# Swapping antibody side chains against a DUF4258 protein

The surface this binder covers is made largely of β-strands and adjoining loops, where charged side chains lie beside hydrophobic ones. It belongs to a DUF4258 domain-containing protein from an uncultured archaeon, and the binder is an antibody Fv. All structures and binding outcomes here are computed, not measured.

Target: MKIIFTNHAKVKFKILERHGFKITEDHIKETVENPASKTHGRKDRLIMQRPFDDTHMLRVICEVESNDNVKVIMFYPARRDRYEN

Starting design: VH: DVQLQESGPSLVKPSQTLSLTCSVTGDSVSSRSWSWIRKFPGNRLEYMGYVSSTGNALYNPSLKSRISITRDTSKNQYYLDLNSVTTEDTATYYCANTRLDYWGQGTLVTVSA VL: DIVLTQSPATLSVTPGNSVSLSCRASQSVGKGLHWYQQKSHESPRLLIKAASTLASGIPSRFSGSGSGTDFTLSINSVETEDFGMYFCQQGKRLLDTFGGGTKLEIK

A model of the two together, with the target as the first chain:
């Protein structure tokens, strides 16, 4: 499966690293392919989550383009104190 | 108050294309993702795939060479096309939203010579 | 792929008694396991969402528990309208899969 990033999403890796979150493309790919939870947002966009560290989940918002391509719209660390995991 | 209604032929000959329509009321086809599911004789359910709110589709790999799921936003409908059917495609076909909390009534399609 | 195995295949019960239905996943699905009821000549109906959350309009005699790979649907004091098929479904991966079902029938 190929993960496609928007230009905005690509810039976000560096911004998050400055804030102490070293999130890589491999973390994103694992979260999309093997999430701990999958839910649906507005217009049924996919919200995929997987534990990132002891205090945060990695949350990835994405859309399917085909069986082989998933487009990442947004991602960010979310605190693990959320009920759904 | 979302309602889904399947329509199409109840009998299809082997090697032909099975074509079904789902009519959606109470919501816009473009506002959600919409699924097709089938139930075989013997009560096994198979998720076939979905069309997204942007018109892209995801298919069960076991069907990927034969299946197409499309939509027509002006008619508020989405469609299943399954090519090259065999008797093993005999099933009750359901349309549903992708969250699987709204389902159509189902339509039995028999594939027989 | 994630395989869901439901047991027993058939469960006979006298109305008024309580039952438990099992679903096991071949890999962890976290809490991403849902339960559906399908009565004869009806469409599937969502009962339990995310392992333990009762769907809207579902009687409180239904409950769900479990996480990871082992899940249970419980029905306290089975009523005659509860007989039919019960399916578990995983929604963790991009494509959903269903268990093989448990038939709940009158003893």
């Amino acid at each position: 499966m190929k993960i496609i990033f928007t230009n905005h999403a690509k810039v976000k890796f560096k911004i998050l690293e400055r804030h102490g979150f070293k999130i890589t493309e491999d973390h994103i790919k694992e979260t999309v392919e093997n999430p701990a939870s999958k839910t649906h947002g507005r217009k049924d966009r996919l919200i995929m989550q997987r534990p990132f560290d002891d205090t945060h989940m990695l949350r990835v918002i994405c859309e399917v383009e085909s069986n082989d391509n998933v487009k990442v719209i947004m991602f960010y660390p979310a605190r693990r104190d959320r009920y759904e995991n | 108050d979302v309602q889904l209604q399947e329509s199409g032929p109840s009998l299809v000959k082997p090697s032909q294309t099975l074509s079904l329509t789902c009519s959606v009321t109470g919501d816009s086809v473009s506002s959600r993702s919409w699924s097709w599911i089938r139930k075989f004789p013997g009560n096994r359910l198979e998720y076939m795939g979905y069309v997204s709110s942007t018109g892209n589709a995801l298919y069960n790999p076991s069907l990927k060479s034969r299946i197409s799921i499309t939509r027509d936003t002006s008619k508020n409908q989405y469609y299943l096309d399954l090519n090259s059917v065999t008797t093993e495609d005999t099933a009750t076909y359901y349309c549903a939203n992708t969250r699987l909390d709204y389902w159509g009534q189902g339509t039995l399609v028999t594939v027989s010579a | 792929d994630i395989v869901l195995t439901q047991s027993p295949a058939t469960l006979s019960v006298t109305p008024g008694n309580s039952v438990s239905l099992s679903c096991r996943a071949s890999q962890s699905v976290g809490k991403g396991l849902h339960w559906y009821q399908q009565k004869s000549h009806e469409s599937p109906r969502l009962l339990i969402k995310a392992a333990s959350t009762l769907a809207s309009g579902i009687p409180s005699r239904f409950s769900g528990s479990g996480s990871g790979t082992d899940f249970t649907l419980s029905i306290n004091s089975v009523e005659t309208e509860d007989f039919g098929m019960y399916f578990c479904q995983q929604g963790k991966r991009l494509l959903d899969t269903f268990g093989g079902g448990t038939k709940l029938e009158i003893k």

H: and L: mark the binder's heavy and light chains, each numbered sequentially, and unprefixed residues are the target's. Initially, the heavy chain meets His40, Lys43, Asp44 and the region around Val64, while CDR-L3 holds Lys38. Each mutant is built on the running best and compared with it.

## H:S33N/L:G30A/L:K92N/L:R93I

Problem: H:Ser33 and L:Arg93 hydrogen-bond through their backbones to Asp44 and Lys38 respectively, L:Lys92 bonds to Pro35's backbone, and L:Gly30 has no lasting contact. What happens when all four change?

Solution: Predicted binding is greatly reduced. No reliable complex emerges, and no single swap can be blamed.

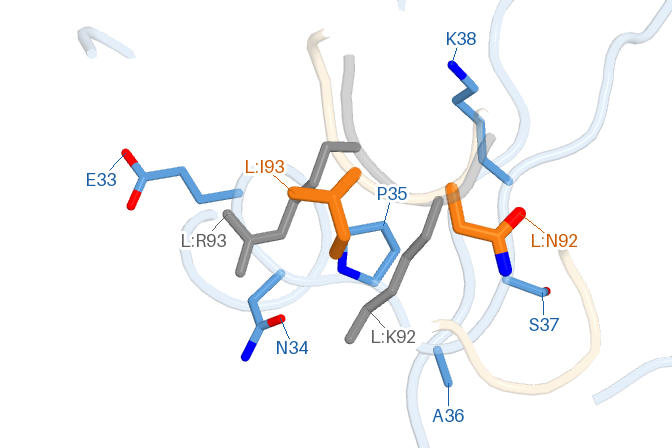
L:K92N/L:R93I is overlaid on the earlier pose near Glu33 through Lys38, with old side chains gray, new ones orange and target residues blue. Here and below, any dashes link polar atoms that lie close in one sampled model; only those that persist from model to model count as bonds in the text.

## H:L58M

Problem: H:Leu58 in CDR-H2 rests against Val64 and Asn67. How does methionine compare?

Solution: The swap is computed to be unfavorable, and the pose becomes uncertain. A flexible, unbranched chain may cover this patch less firmly.

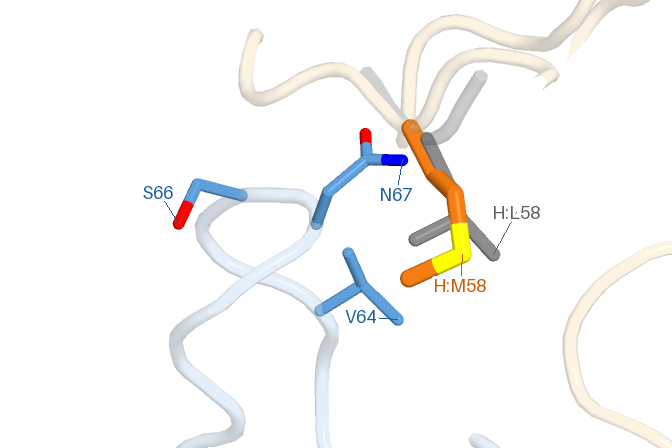
H:L58M is shown with Val64, Ser66 and Asn67.

## H:S30G

Problem: H:Ser30 in CDR-H1 only grazes Lys43. What does removing its side chain do?

Solution: Predicted binding is essentially unchanged, so serine stays. Glycine makes no steady contact, H:Arg32 settles against Asp44, and H:Arg99 loses a hydrogen bond to Gly41. The serine probably contributes little.

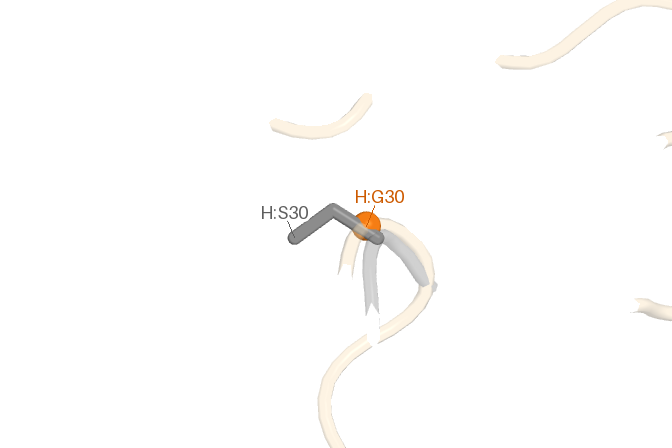
H:S30G appears with no target residue close enough to draw.

## H:S31D

Problem: Neighbouring H:Ser31 also brushes Lys43. How does aspartate fare?

Solution: The mutant is predicted to bind more tightly and becomes the running best. Contact with Lys43 remains marginal, and the H:Arg99 bond to Gly41 is lost. Attraction between carboxylate and lysine, which needs no close packing, may explain the gain.

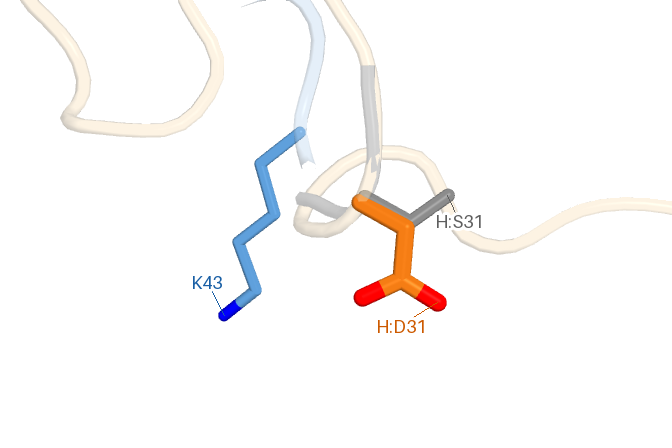
H:S31D is shown beside Lys43.

## H:D31F

Problem: H:Asp31 now sits just within reach of Lys43. What if phenylalanine replaces it?

Solution: Predicted binding is reduced. The ring also merely skims Lys43, so it likely gives up the charge attraction without adding useful packing.

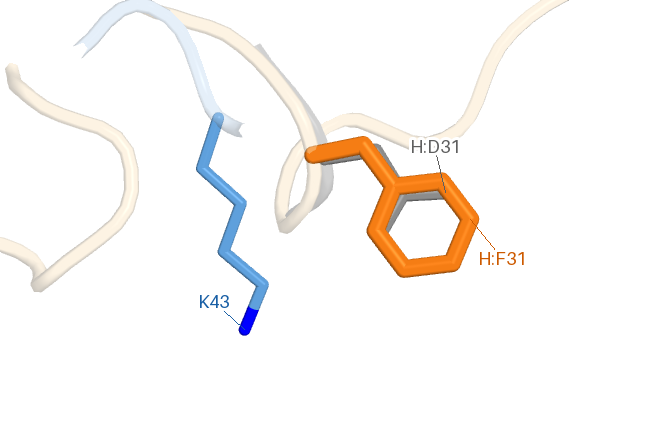
H:D31F is drawn with Lys43.

## H:Y50P/H:Y59G/H:R99N/L:R93Y

Problem: H:Tyr50 lightly touches Leu46 and Val64, H:Tyr59's backbone bonds to Asn67, H:Arg99 forms a salt bridge with Asp44, and L:Arg93 bonds to Asn34 and Lys38. What follows from replacing them together?

Solution: The combination is computed to be highly unfavorable, leaving no dependable pose. The lost charge pair could matter, as could backbone disturbance from proline and glycine, but their effects cannot be separated.

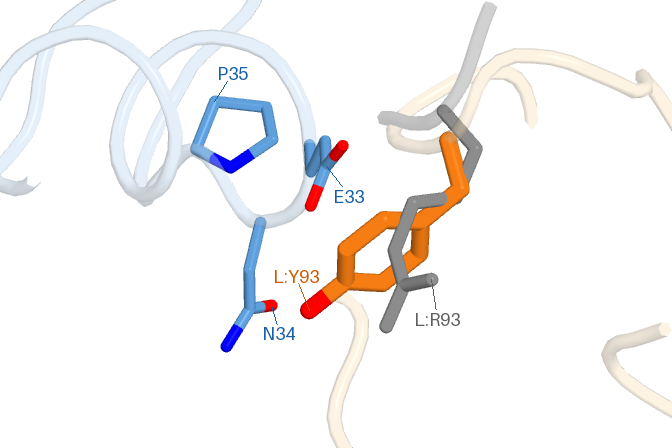
L:R93Y is superimposed on the earlier pose beside Glu33, Asn34 and Pro35.

## H:L58Y

Problem: H:Leu58 still lies against Val64 and Asn67. What does tyrosine do there?

Solution: Predicted binding is improved, and the swap joins H:S31D in the running best. Tyrosine keeps both partners, and L:Leu94 now reaches Val64 too. The broad, rigid ring may enclose that valine better than leucine or methionine.

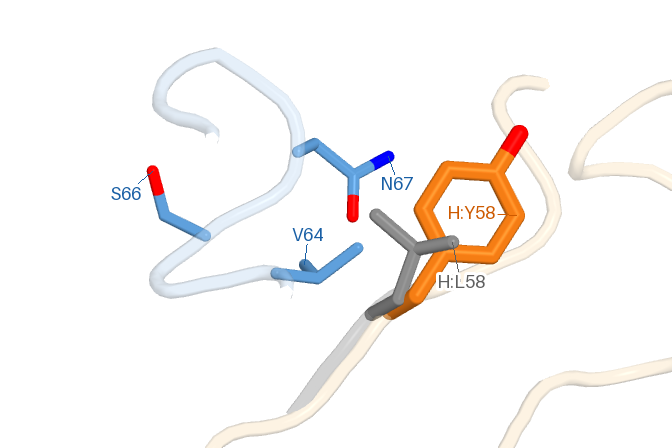
H:L58Y appears with Val64, Ser66 and Asn67.

## H:A57T

Problem: H:Ala57 makes glancing contact with Val64, Ser66 and Asn67. How does threonine compare?

Solution: This mutant is predicted to bind more weakly. Threonine adds only a faint touch on Glu65, so the contacts do not explain the loss.

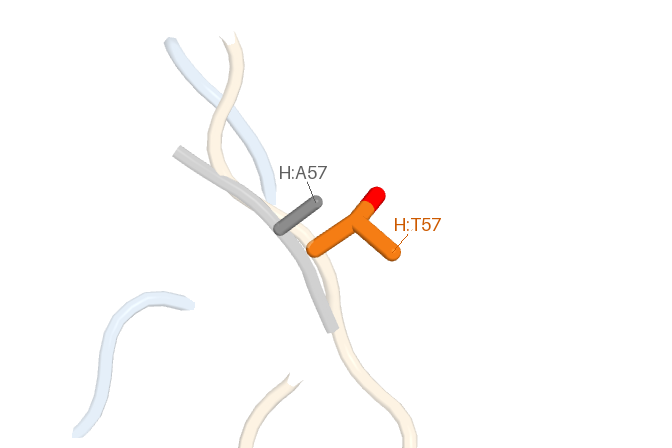
H:A57T is shown with no target residue near enough to include.

## H:S33R

Problem: H:Ser33 bonds to Asp44 through its backbone. What happens with arginine beside this acidic residue?

Solution: Predicted binding is sharply reduced, and the binder cannot be placed reliably. Despite its complementary charge, arginine is probably too long for the space.

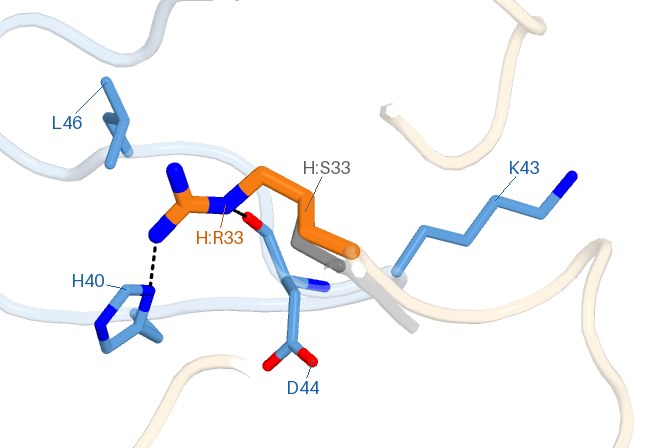
H:S33R is drawn among His40, Lys43, Asp44 and Leu46.

## H:A57L

Problem: H:Ala57 lies at the fringe of Val64, Ser66 and Asn67. What about leucine here?

Solution: The swap is computed to be strongly unfavorable, with no trustworthy pose. Together with the threonine result, this suggests that larger side chains crowd the site or distort CDR-H2.

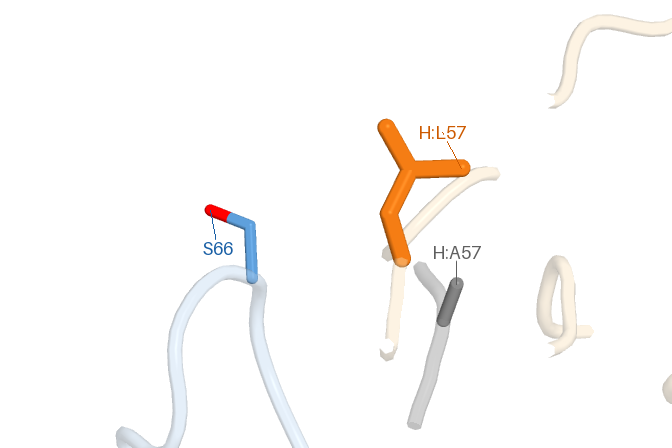
H:A57L is shown near Ser66.

## H:D31E/H:S53Q/H:Y58L/L:G91Y

Problem: H:Asp31 grazes Lys43 and Asp44, H:Ser53 bonds to Lys43's backbone, H:Tyr58 covers Val64 and Asn67, and L:Gly91's backbone bonds to Lys38. How do these swaps fare together?

Solution: The mutant is predicted to bind far more weakly, and its placement is unresolved. Added bulk at H:Ser53 or L:Gly91 is a plausible cause, though neither swap is tested alone.

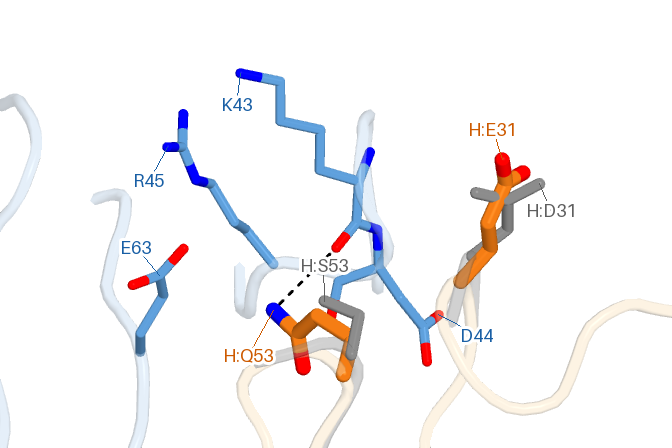
H:D31E/H:S53Q appears with Lys43, Asp44, Arg45 and Glu63.

## H:R32W

Problem: H:Arg32 leans on Asp44. What does tryptophan do in its place?

Solution: Predicted binding is greatly reduced, and no clear pose remains. The bulky, neutral indole may suit this acidic neighbour poorly or reshape CDR-H1.

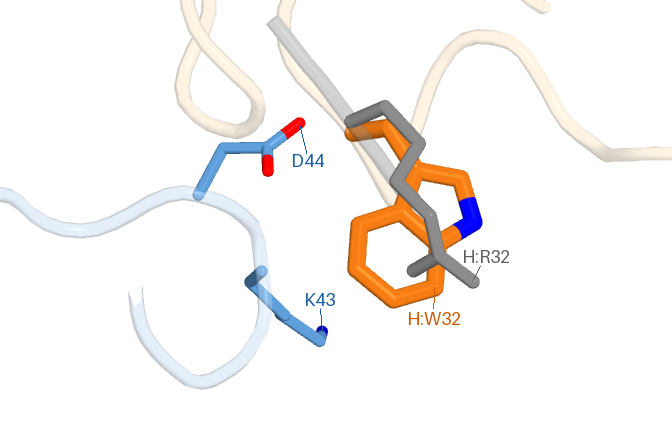
H:R32W is drawn beside Lys43 and Asp44.

## H:S53T

Problem: H:Ser53 nestles against Lys43 and hydrogen-bonds to its backbone. What difference does threonine's extra methyl make?

Solution: It is computed to be very unfavorable. Threonine still touches Lys43, but the hydrogen bond disappears, perhaps because the methyl forces the hydroxyl out of line.

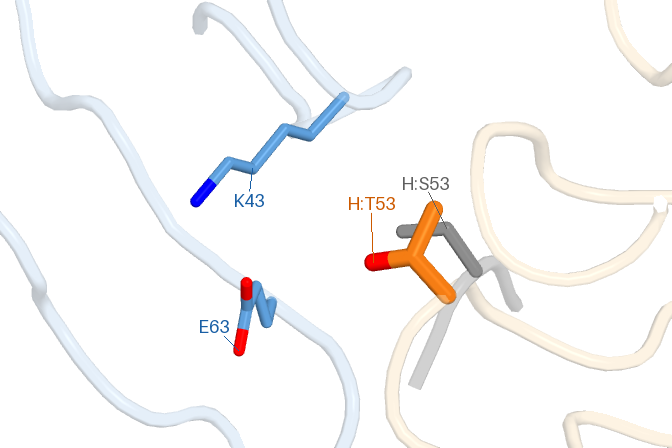
H:S53T is shown with Lys43 and Glu63.

## H:R99S

Problem: H:Arg99 in CDR-H3 lies against His40, bonds to its backbone and pairs with Asp44. How does serine fare?

Solution: The mutant is predicted to bind much more weakly and has no well-defined pose. Short, uncharged serine presumably cannot replace either the reach or the salt bridge.

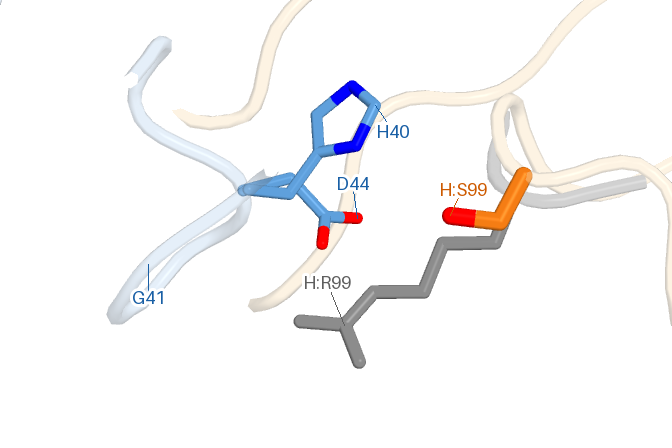
H:R99S is laid onto the earlier pose with His40, Gly41 and Asp44.

## L:K92L

Problem: L:Lys92 in CDR-L3 now rests on Pro35 and Ala36. What happens with leucine?

Solution: The swap is computed to be favorable and enters the running best. Leucine contacts Pro35 and Ser37. Its hydrocarbon side chain likely suits the nonpolar proline ring better than a charged one does.

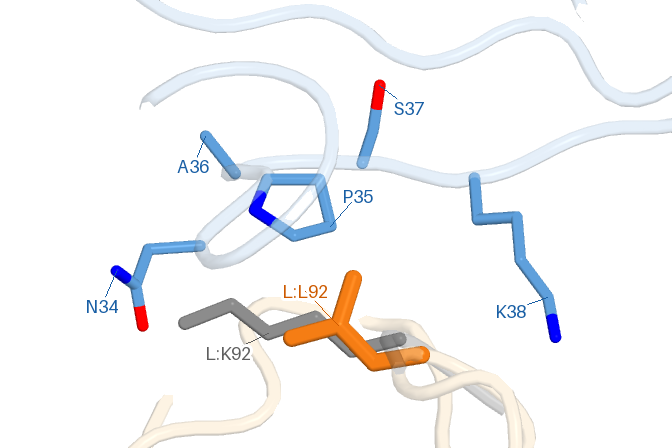
L:K92L appears beside Asn34 through Lys38.

## H:Y59L

Problem: H:Tyr59 bonds to Asn67 through its backbone. What does a leucine side chain change?

Solution: Predicted binding is severely reduced. The backbone bond survives, but framework residue H:Lys64 loses contact with Asn67. The tyrosine ring may support the surrounding binder structure, although the contacts hardly explain so large a drop.

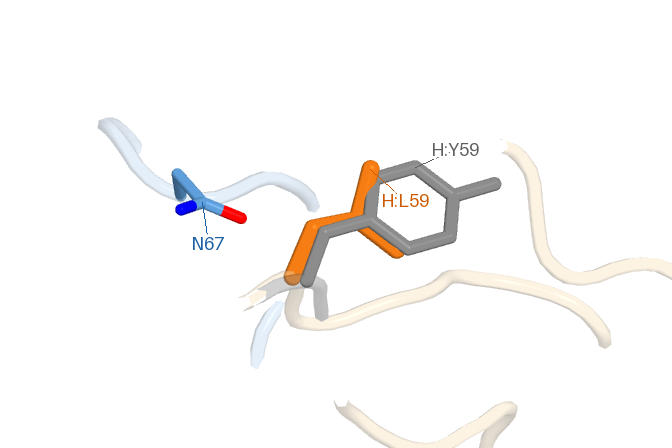
H:Y59L is drawn with Asn67.

## H:S33N/H:T54S/H:Y58L/H:T98V

Problem: H:Ser33's backbone bonds to Asp44, H:Thr54 skims Glu63, H:Tyr58 covers Val64 and Asn67, and H:Thr98 brushes His40. What is the effect of changing them together?

Solution: Predicted binding is improved, making this the running best. H:Asn33 keeps the existing bond, adds one to Asp44's backbone and presses against that residue. H:Ser54 bonds to Glu63, and H:Val98 fits against His40 and Asp44. H:Leu58 retains tyrosine's partners, while L:Leu94 shifts from Val64 to Met48.

The new contacts may outweigh giving up tyrosine, but no swap earns the credit alone. H:S33N and H:Y58L each appeared in a rejected combination too, so a group's result says little about its members.

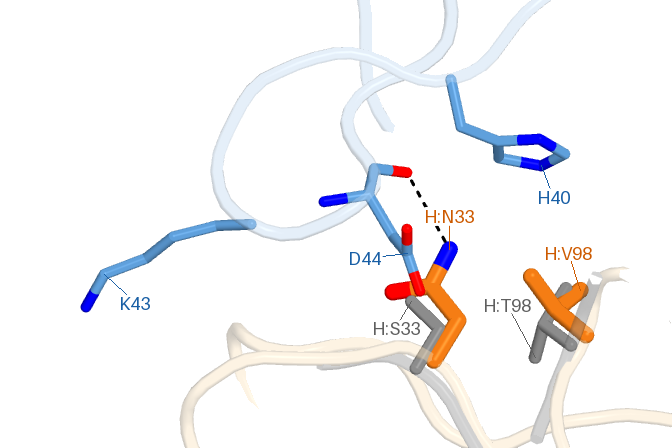
H:S33N/H:T98V is shown with His40, Lys43 and Asp44.

## What the target wants from a binder

The overall best carries H:S31D/H:S33N/H:T54S/H:T98V/L:K92L and is predicted to bind far more tightly than the starting design.

Final design: VH: DVQLQESGPSLVKPSQTLSLTCSVTGDSVSDRNWSWIRKFPGNRLEYMGYVSSSGNALYNPSLKSRISITRDTSKNQYYLDLNSVTTEDTATYYCANVRLDYWGQGTLVTVSA VL: DIVLTQSPATLSVTPGNSVSLSCRASQSVGKGLHWYQQKSHESPRLLIKAASTLASGIPSRFSGSGSGTDFTLSINSVETEDFGMYFCQQGLRLLDTFGGGTKLEIK

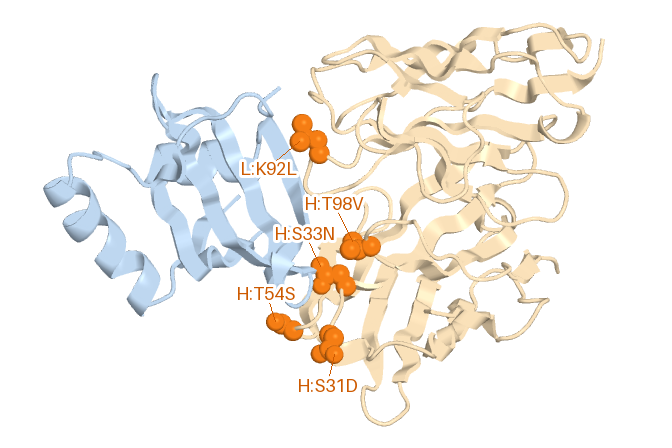
The whole final complex shows the target in pale blue and the binder in pale orange, with side chains that differ from the start as orange spheres.

Around His40, Lys43 and Asp44, the predictions favor precisely placed polar groups: H:Arg99 for the salt bridge, H:Arg32 beside Asp44, the small hydroxyl side chain of H:Ser53 at Lys43's backbone, and acidic H:Asp31 near that lysine. H:Asn33, H:Val98 and H:Ser54, which reaches Glu63, are supported only as a group.

Around Val64 and Asn67, they favor leucine at H:58, or tyrosine, which did better as a single swap, flanked by small H:Ala57 and aromatic H:Tyr59. On the light chain, they favor hydrophobic L:Leu92 against Pro35. Lys38 stays held by the L:Gly91 and L:Arg93 backbones and a salt bridge from L:Asp96, and L:Leu94 covers Met48, though none of these positions is tested alone.

The predictions argue against arginine at H:33, extra bulk at H:53 or H:57, phenylalanine at H:31, tryptophan at H:32, methionine at H:58, leucine at H:59 and a short, neutral residue at H:99.